Student: Which surface does this antibody Fv cover on its target, a bacterial iron-binding zinc finger CDGSH type domain-containing protein?

Target: MTGRAPQPATIEACPNGPLLVRGDVELVDGDGRPIEKRRRTVALCRCGSSAIAPFCDGSHKAIGFVTPS

Starting design: VH: QVQLQQSGPRLVRPSQTLSLTCAISGDSESAVGASTSWIRQSPSRGLEWLGRTFEELLGSNDYAVSVKSRITVNPDTSRNQFTLQLNSVTPEDTALYYCARVELLVDDYYPFYWGQGTLVTVSS VL: QSALTQPASVSGSPGQSITISCTGTSSDVGLIRYVSWYQQHPDKAPKVLLYDASKRPSGVSSRFSGSKSGNTASLTISGLQAEDQADYHCSSWTSNKELVFGGGTKLTVL

A model of the two together, with the target as the first chain:
């Protein structure tokens, strides 16, 4: 397909840190209910220790979370 | 640029509540995972972190164990201000109080922005 | 007692390099992994110099550098200048998610 839609939302895997989500996306919980997104760009926890899950609170630094690369 | 402006009384009597306000301006659209902390400084104990609140989930706070039973941070409905309340103060709470903002960046990692400081004296 | 230990004071002459240490308690083995460093001049708020042990924000002189080895983080100031005379603080998040600061180091430029 030539002429693909030019500006999809992006997800960046920050080394040893959160997923950084840019663009217009809808966040939903495990029951499919919307989660409020207060900024267009958000950081989502990968470390499992955030006090404000699913959002990053910086806990990945406190617990020494690491990613393969 | 992000700027933090503090206000509040400079003299508080023992057993009363210390209340300080931190107004935040110049917020960046690229700021992600931002939190506002209260930190105090005294000659005898240096810098002490008291707690923080998170922009992403209003009302969600972390407090230092040493003050957890006495501290409350209240965000303003506009999200441009945060108020520290420290109850049942003693002369040991005499310190220079700062608010500080930490941002988890989109592209850059991330400085503290500090308010100007408010010297609070707890004395009879 | 703070979980981060700094020397109370250091001194140096203009043009020299000096190093300020920040040593973590052994009971929190990752404490110095993501140390931040702040400069504080008299009557002013702290200003960040380094974060994540060695990263320098925009606008901070390359004379300031950071390293870590074992359980100690270090701030090195090269080409010491009179304006570097200040208090220097290190900080990090503990494994219990509390922000802690070292006791601070007063740098005197002779």
């Amino acid at each position: 397909m030539t002429g693909r839609a030019p500006q999809p939302a992006t997800i960046e895997a920050c080394p040893n840190g959160p997923l950084l989500v840019r663009g217009d996306v809808e966040l939903v919980d495990g029951d499919g209910r919307p989660i409020e997104k207060r900024r267009r760009t958000v950081a989502l926890c990968r470390c499992g220790s955030s006090a404000i899950a699913p959002f990053c609170d910086g806990s990945h630094k406190a617990i020494g979370f690491v990613t393969p690369s | 640029q992000v700027q933090l402006q503090q206000s509040g009384p400079r003299l508080v009597r023992p057993s009363q509540t210390l209340s300080l306000t931190c107004a935040i301006s110049g917020d960046s659209e690229s700021a992600v995972g931002a939190s506002t902390s209260w930190i105090r400084q005294s000659p005898s104990r240096g810098l002490e972190w008291l707690g923080r609140t998170f922009e992403e989930l209003l009302g969600s706070n972390d407090y230092a164990v040493s003050v957890k039973s006495r501290i409350t941070v209240n965000p303003d409905t506009s999200r441009n201000q945060f108020t520290l309340q420290l109850n049942s103060v003693t002369p040991e709470d005499t310190a220079l109080y700062y608010c500080a903002r930490v941002e988890l960046l989109v592209d850059d990692y991330y400085p503290f922005y500090w308010g100007q400081g408010t010297l609070v004296t707890v004395s009879s | 007692q703070s979980a981060l230990t700094q020397p109370a004071s250091v001194s140096g002459s203009p043009g020299q390099s000096i190093t300020i240490s920040c040593t973590g308690t052994s009971s929190d083995v990752g404490l110095i992994r993501y140390v931040s460093w702040y400069q504080q001049h008299p009557d002013k708020a702290p200003k960040v110099l380094l974060y994540d042990a060695s990263k320098r924000p925009s606008g901070v002189s390359s004379r300031f550098s950071g390293s870590k080895s074992g359980n100690t983080a270090s701030l090195t100031i090269s080409g010491l200048q009179a304006e570097d005379q200040a208090d220097y603080h290190c900080s990090s998040w503990t494994s219990n998610k509390e922000l802690v600061f070292g006791g601070g180091t007063k740098l005197t430029v002779l």

Tutor: Mostly loops, with some strand and helix: basic R38 and R39, hydrophobic patches around V42 and I52, acidic D57, and K61 beyond it. Bare residue names belong to the target; HC and LC mark the binder's heavy and light chains, each numbered sequentially. Every structure and binding effect here is a computer prediction, not a measurement.

Student: HC F54 rests against I52 and D57, while HC S60 grazes A51 and I52. What happens with HC F54L and HC S60G?

Tutor: The candidate ranks lower than the start, which remains the baseline. It has no reliable pose, so I can only suggest that a smaller side chain or a looser loop fits I52 less well.

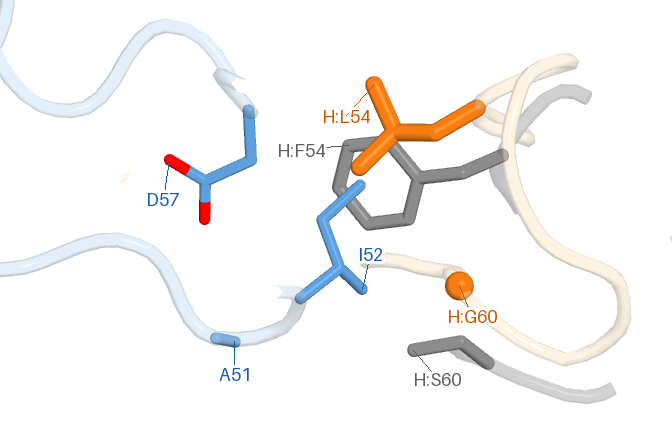
HC F54L and HC S60G near A51, I52 and D57, with old side chains gray, new ones orange and target residues blue. Throughout, dashed lines are the polar contacts of just the one model drawn; only those that persist from model to model count as bonds in the text.

Student: What about HC L57V with HC Y110E? The leucine touches I52, and the tyrosine has no steady contact.

Tutor: This pair is predicted to improve binding and becomes the baseline. HC V57 touches both I52 and F55, HC E110 has no steady partner here, and HC T77 gains a backbone hydrogen bond to R38. Compact valine may suit the hydrophobic patch, but either mutation could be responsible.

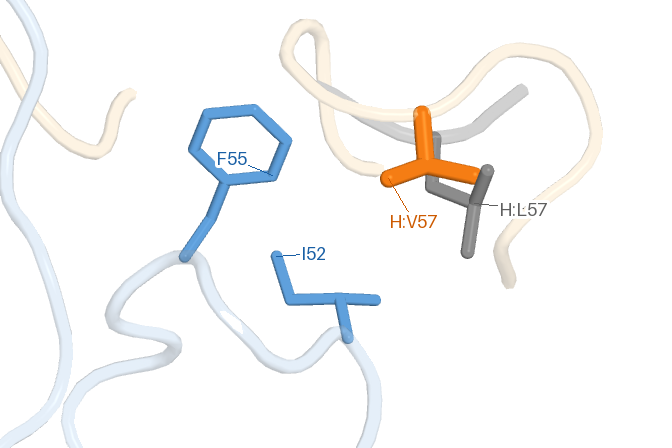
HC L57V beside I52 and F55.

Student: LC K97 forms a salt bridge with D57 and hydrogen bonds to S59 and the S49 backbone. How does LC K97L fare with LC D28I, at a position without steady contact?

Tutor: It ranks lower. LC L97 lies against A62, and LC I28 stays unengaged. Leucine cannot replace those polar bonds, which is the likely cost.

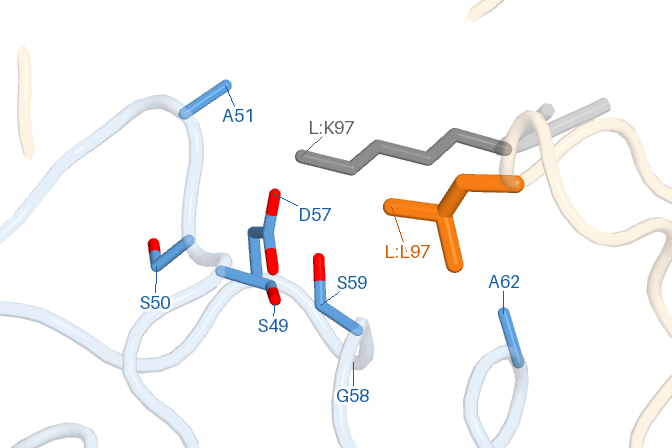
LC K97L with S49, D57, S59 and A62.

Student: And HC D27S, HC E56R and LC T94I? In that order, the old residues pair with R39, touch F55 and brush A62.

Tutor: They are predicted to impair binding greatly, and no dependable pose emerges. Removing two acids and adding an arginine near R38 and R39 plausibly spoils the charge match.

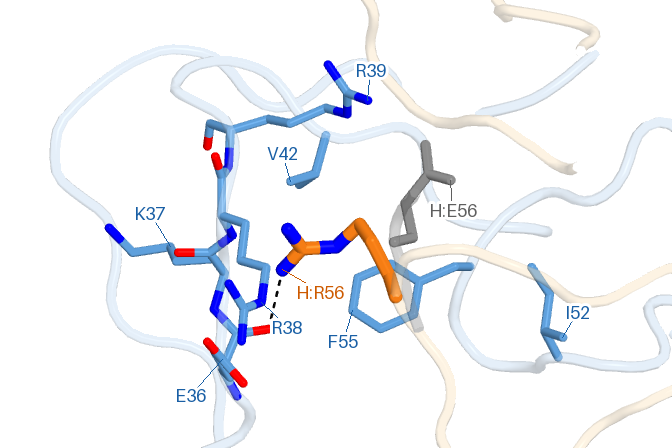
HC E56R with R38, R39, I52 and F55.

Student: Take HC E55D, LC Y34S and LC S95T. The glutamate bonds to R38 through its backbone and pairs with R39, the tyrosine lies against K61, and the serine grazes A62.

Tutor: That candidate ranks lower. The first two positions keep those contacts, while LC T95 has no steady one. Elsewhere, HC D27 and HC S28 lose bonds to R39, and HC T77 to R38. The shorter acid may shift this network, though its effect isn't isolated.

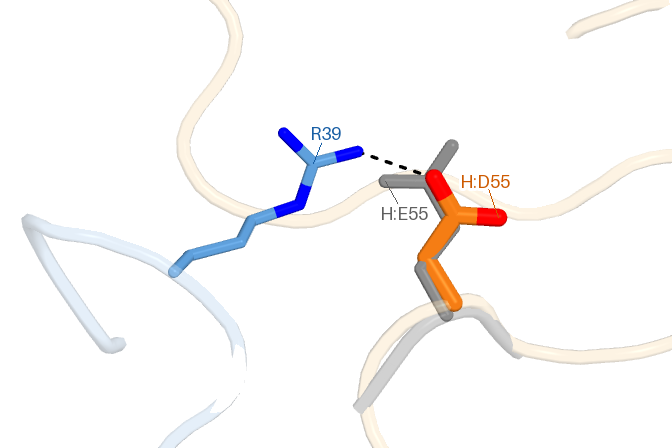
HC E55D beside R39.

Student: What of HC F54H, HC E56D and LC K97H? The phenylalanine covers I52 and D57, the glutamate touches F55, and the lysine bonds to S49, D57 and S59.

Tutor: Together they rank far higher, and all three enter the baseline. HC H54 keeps I52, HC D56 keeps F55, and LC H97 rests on A51 while hydrogen bonding to D57 and S59. HC R52 gains a salt bridge with D57, and HC V106 a contact with P18. A better arrangement around D57 may explain it, but no single mutation can take the credit.

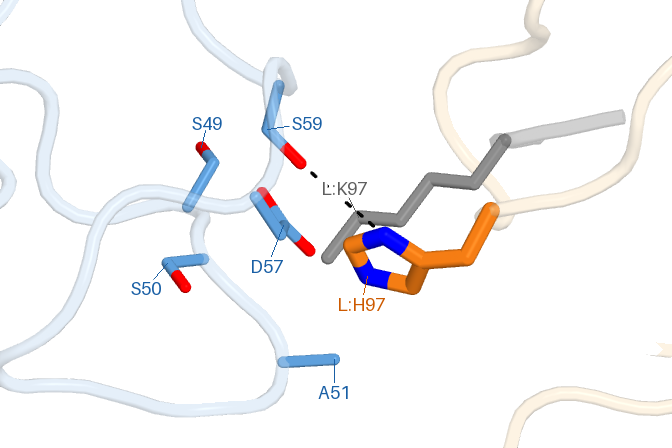
LC K97H with S49, A51, D57 and S59.

Student: HC V106 touches C14 and P18, and HC D107 sits near the similarly charged E12. How do HC V106P and HC D107G compare?

Tutor: They rank about level, so the baseline stays. HC P106 has no steady contact, and HC G107 skims K61. Relief from repulsion might offset the lost packing.

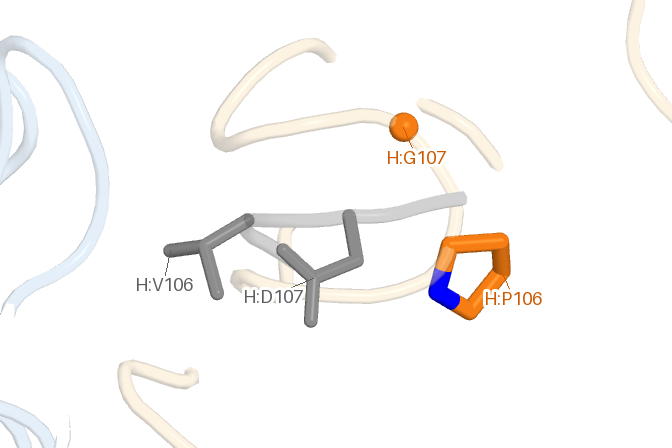
HC V106P and HC D107G, with the old binder laid onto the new pose and no target residue close enough to draw.

Student: How about HC E29N, HC R52P and LC Y34I, where the old residues respectively graze R39, pair with D57 and touch K61?

Tutor: This candidate ranks far lower and lacks a trustworthy pose. Proline cannot keep the D57 salt bridge and may distort the loop, though the other mutations could contribute.

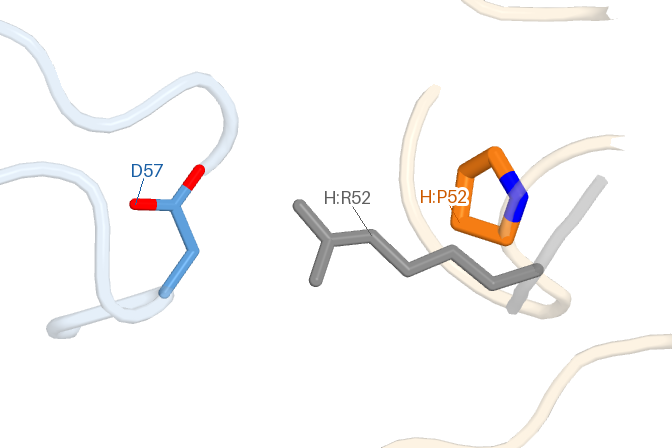
HC R52P near D57, with the variant laid onto the earlier design's pose.

Student: HC A31 lightly touches R39 and T41, as LC S95 does A62 and I63. What follows from HC A31R and LC S95G?

Tutor: They are predicted to impair binding. HC R31 only brushes R39, LC G95 only brushes A62, and HC E55 stops packing against R39. Extra positive charge beside R39 may be unwelcome.

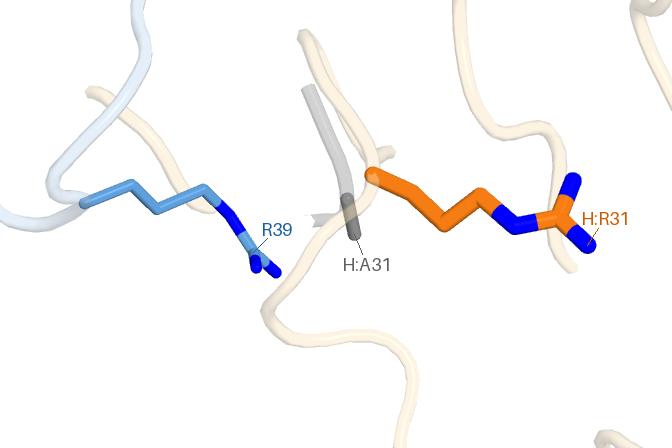
HC A31R beside R39.

Student: Consider HC D56Y, LC R33E and LC Y34L, at positions lying against F55, G64 and K61 respectively.

Tutor: The set ranks far lower, with no reliable pose to interpret. Putting a bulky ring in place of a small acid near the target's arginines is one possible cause.

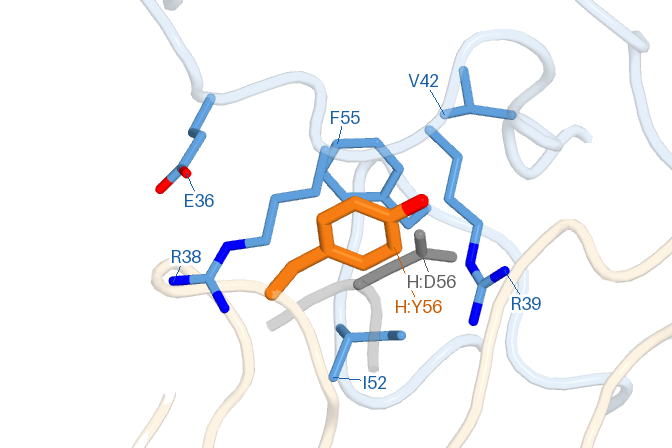
HC D56Y with R38, R39, I52 and F55.

Student: HC L104 sits against C56, and LC W93 just reaches A62. What do HC L104Y and LC W93R do?

Tutor: They are predicted to impair binding severely. HC Y104 lies against D57, while LC R93 bonds to the D57 backbone and touches A62. Despite gains elsewhere, HC R52 loses its salt bridge with D57, and HC D27 and HC S28 their bonds to R39. The newcomers may displace better interactions.

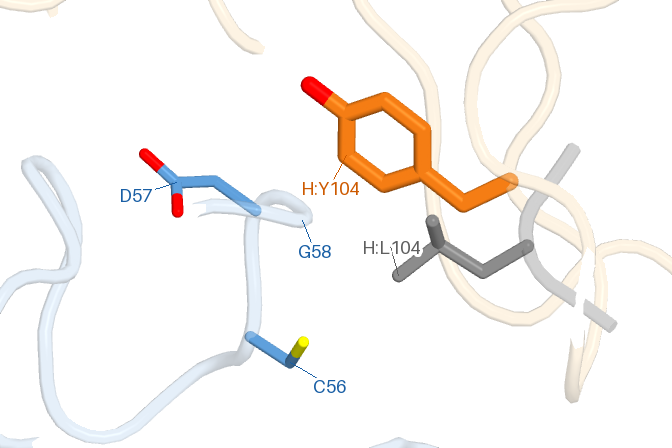
HC L104Y with C56, D57 and G58.

Student: And HC V32T with HC D56G? The valine nestles among L20, T41, V42 and A43, and the aspartate touches F55.

Tutor: This pair ranks far lower and gives no convincing pose. A hydroxyl may be costly in that largely nonpolar patch, and glycine removes an acid while loosening its loop.

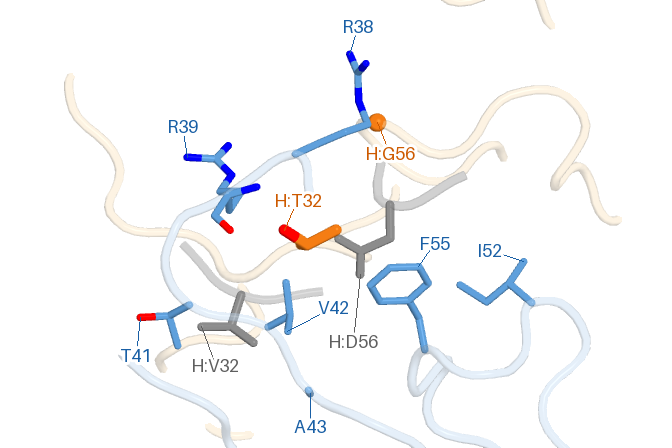
HC V32T and HC D56G near T41, V42, A43 and F55, with the variant laid onto the earlier design's pose.

Student: HC D27 pairs with R39, and LC G30 skims A62. How does HC D27G with LC G30D rank?

Tutor: Lower. HC G27 has no steady contact, and LC D30 touches I63. HC D56 now pairs with R39 but leaves F55, and HC S28 loses its bond to R39. The substitute salt bridge seems not to repay those losses.

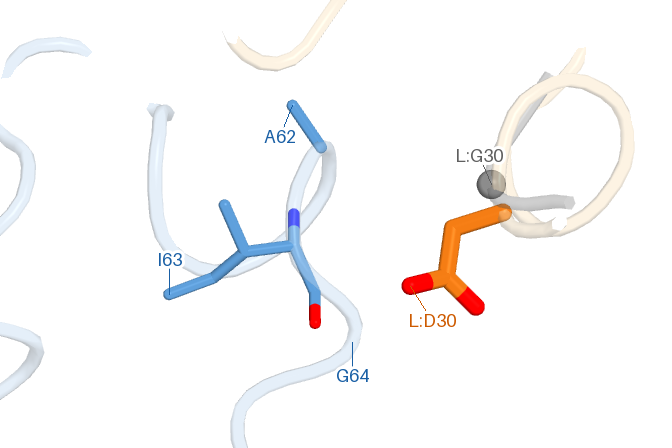
LC G30D with A62, I63 and G64.

Student: What about HC A31E and HC S60I? The alanine grazes R39 and T41, and the serine grazes I52.

Tutor: The prediction is greatly impaired binding. HC E31 does pair with R22, touch T41 and make a backbone bond to R39, and HC I60 settles against I52. However, HC D27 and HC S28 lose their bonds to R39, and HC V32 leaves A43. The new contacts may pull that loop out of position.

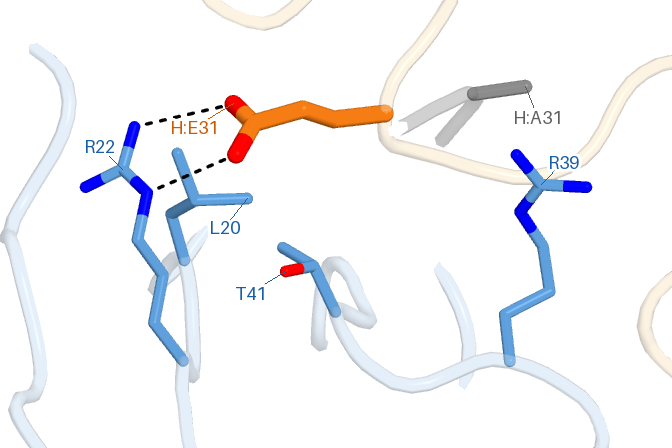
HC A31E with L20, R22, R39 and T41.

Student: With HC V106 against C14 and P18, and LC Y34 against K61, what comes of HC V106Q and LC Y34F?

Tutor: The candidate ranks far lower. HC Q106 merely brushes L20, while LC F34 still touches K61. The contacts don't fully explain this, since the proline candidate lost the same packing without dropping. Glutamine's polarity or the missing tyrosine hydroxyl might matter.

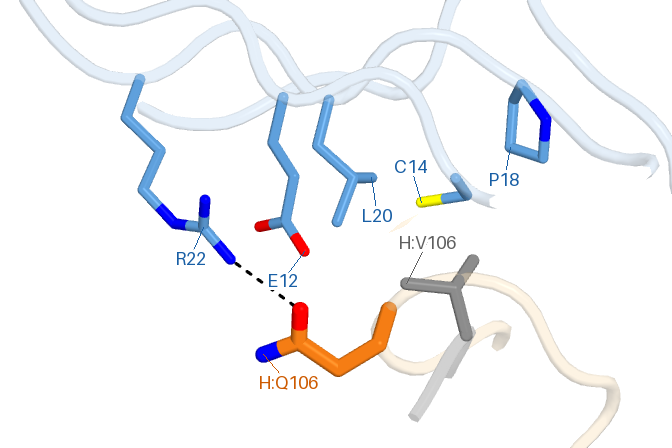
HC V106Q with C14, P18 and L20.

Student: Which design ranks highest overall?

Tutor: The baseline carrying HC F54H, HC E56D, HC L57V, HC Y110E and LC K97H. It ranks far higher than the start, and its predicted interface is moderately confident.

Its sequence: VH: QVQLQQSGPRLVRPSQTLSLTCAISGDSESAVGASTSWIRQSPSRGLEWLGRTHEDVLGSNDYAVSVKSRITVNPDTSRNQFTLQLNSVTPEDTALYYCARVELLVDDYEPFYWGQGTLVTVSS VL: QSALTQPASVSGSPGQSITISCTGTSSDVGLIRYVSWYQQHPDKAPKVLLYDASKRPSGVSSRFSGSKSGNTASLTISGLQAEDQADYHCSSWTSNHELVFGGGTKLTVL

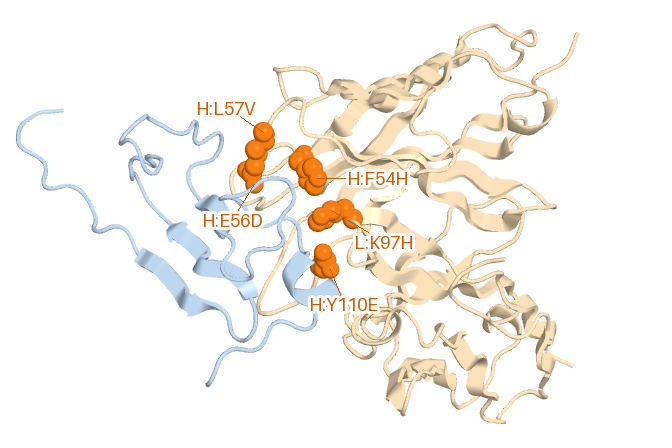
The whole final complex, with the target pale blue, the binder pale orange and side chains that differ from the start as orange spheres.

Student: So what does this target want from a binder?

Tutor: The predictions favor acids facing its basic residues. HC D27 and HC E55 pair with R39, and in the final model LC D52 and HC E110 pair with K61, beside LC Y34. Around D57 they favor polar partners: HC R52 for a salt bridge and LC H97 for hydrogen bonds.

Modest hydrophobic side chains supply the packing: HC V32 on the strand around V42, HC V57 on I52 and F55, and HC L104 on C56. HC H54 also covers I52, and the small acid HC D56 lies against F55.

The predictions argue against adding positive charge near R38 and R39, giving up the acid at HC 56, replacing LC Y34, or gaining contacts at the expense of the R39 network. Every candidate combines mutations, so each single-position preference remains an inference.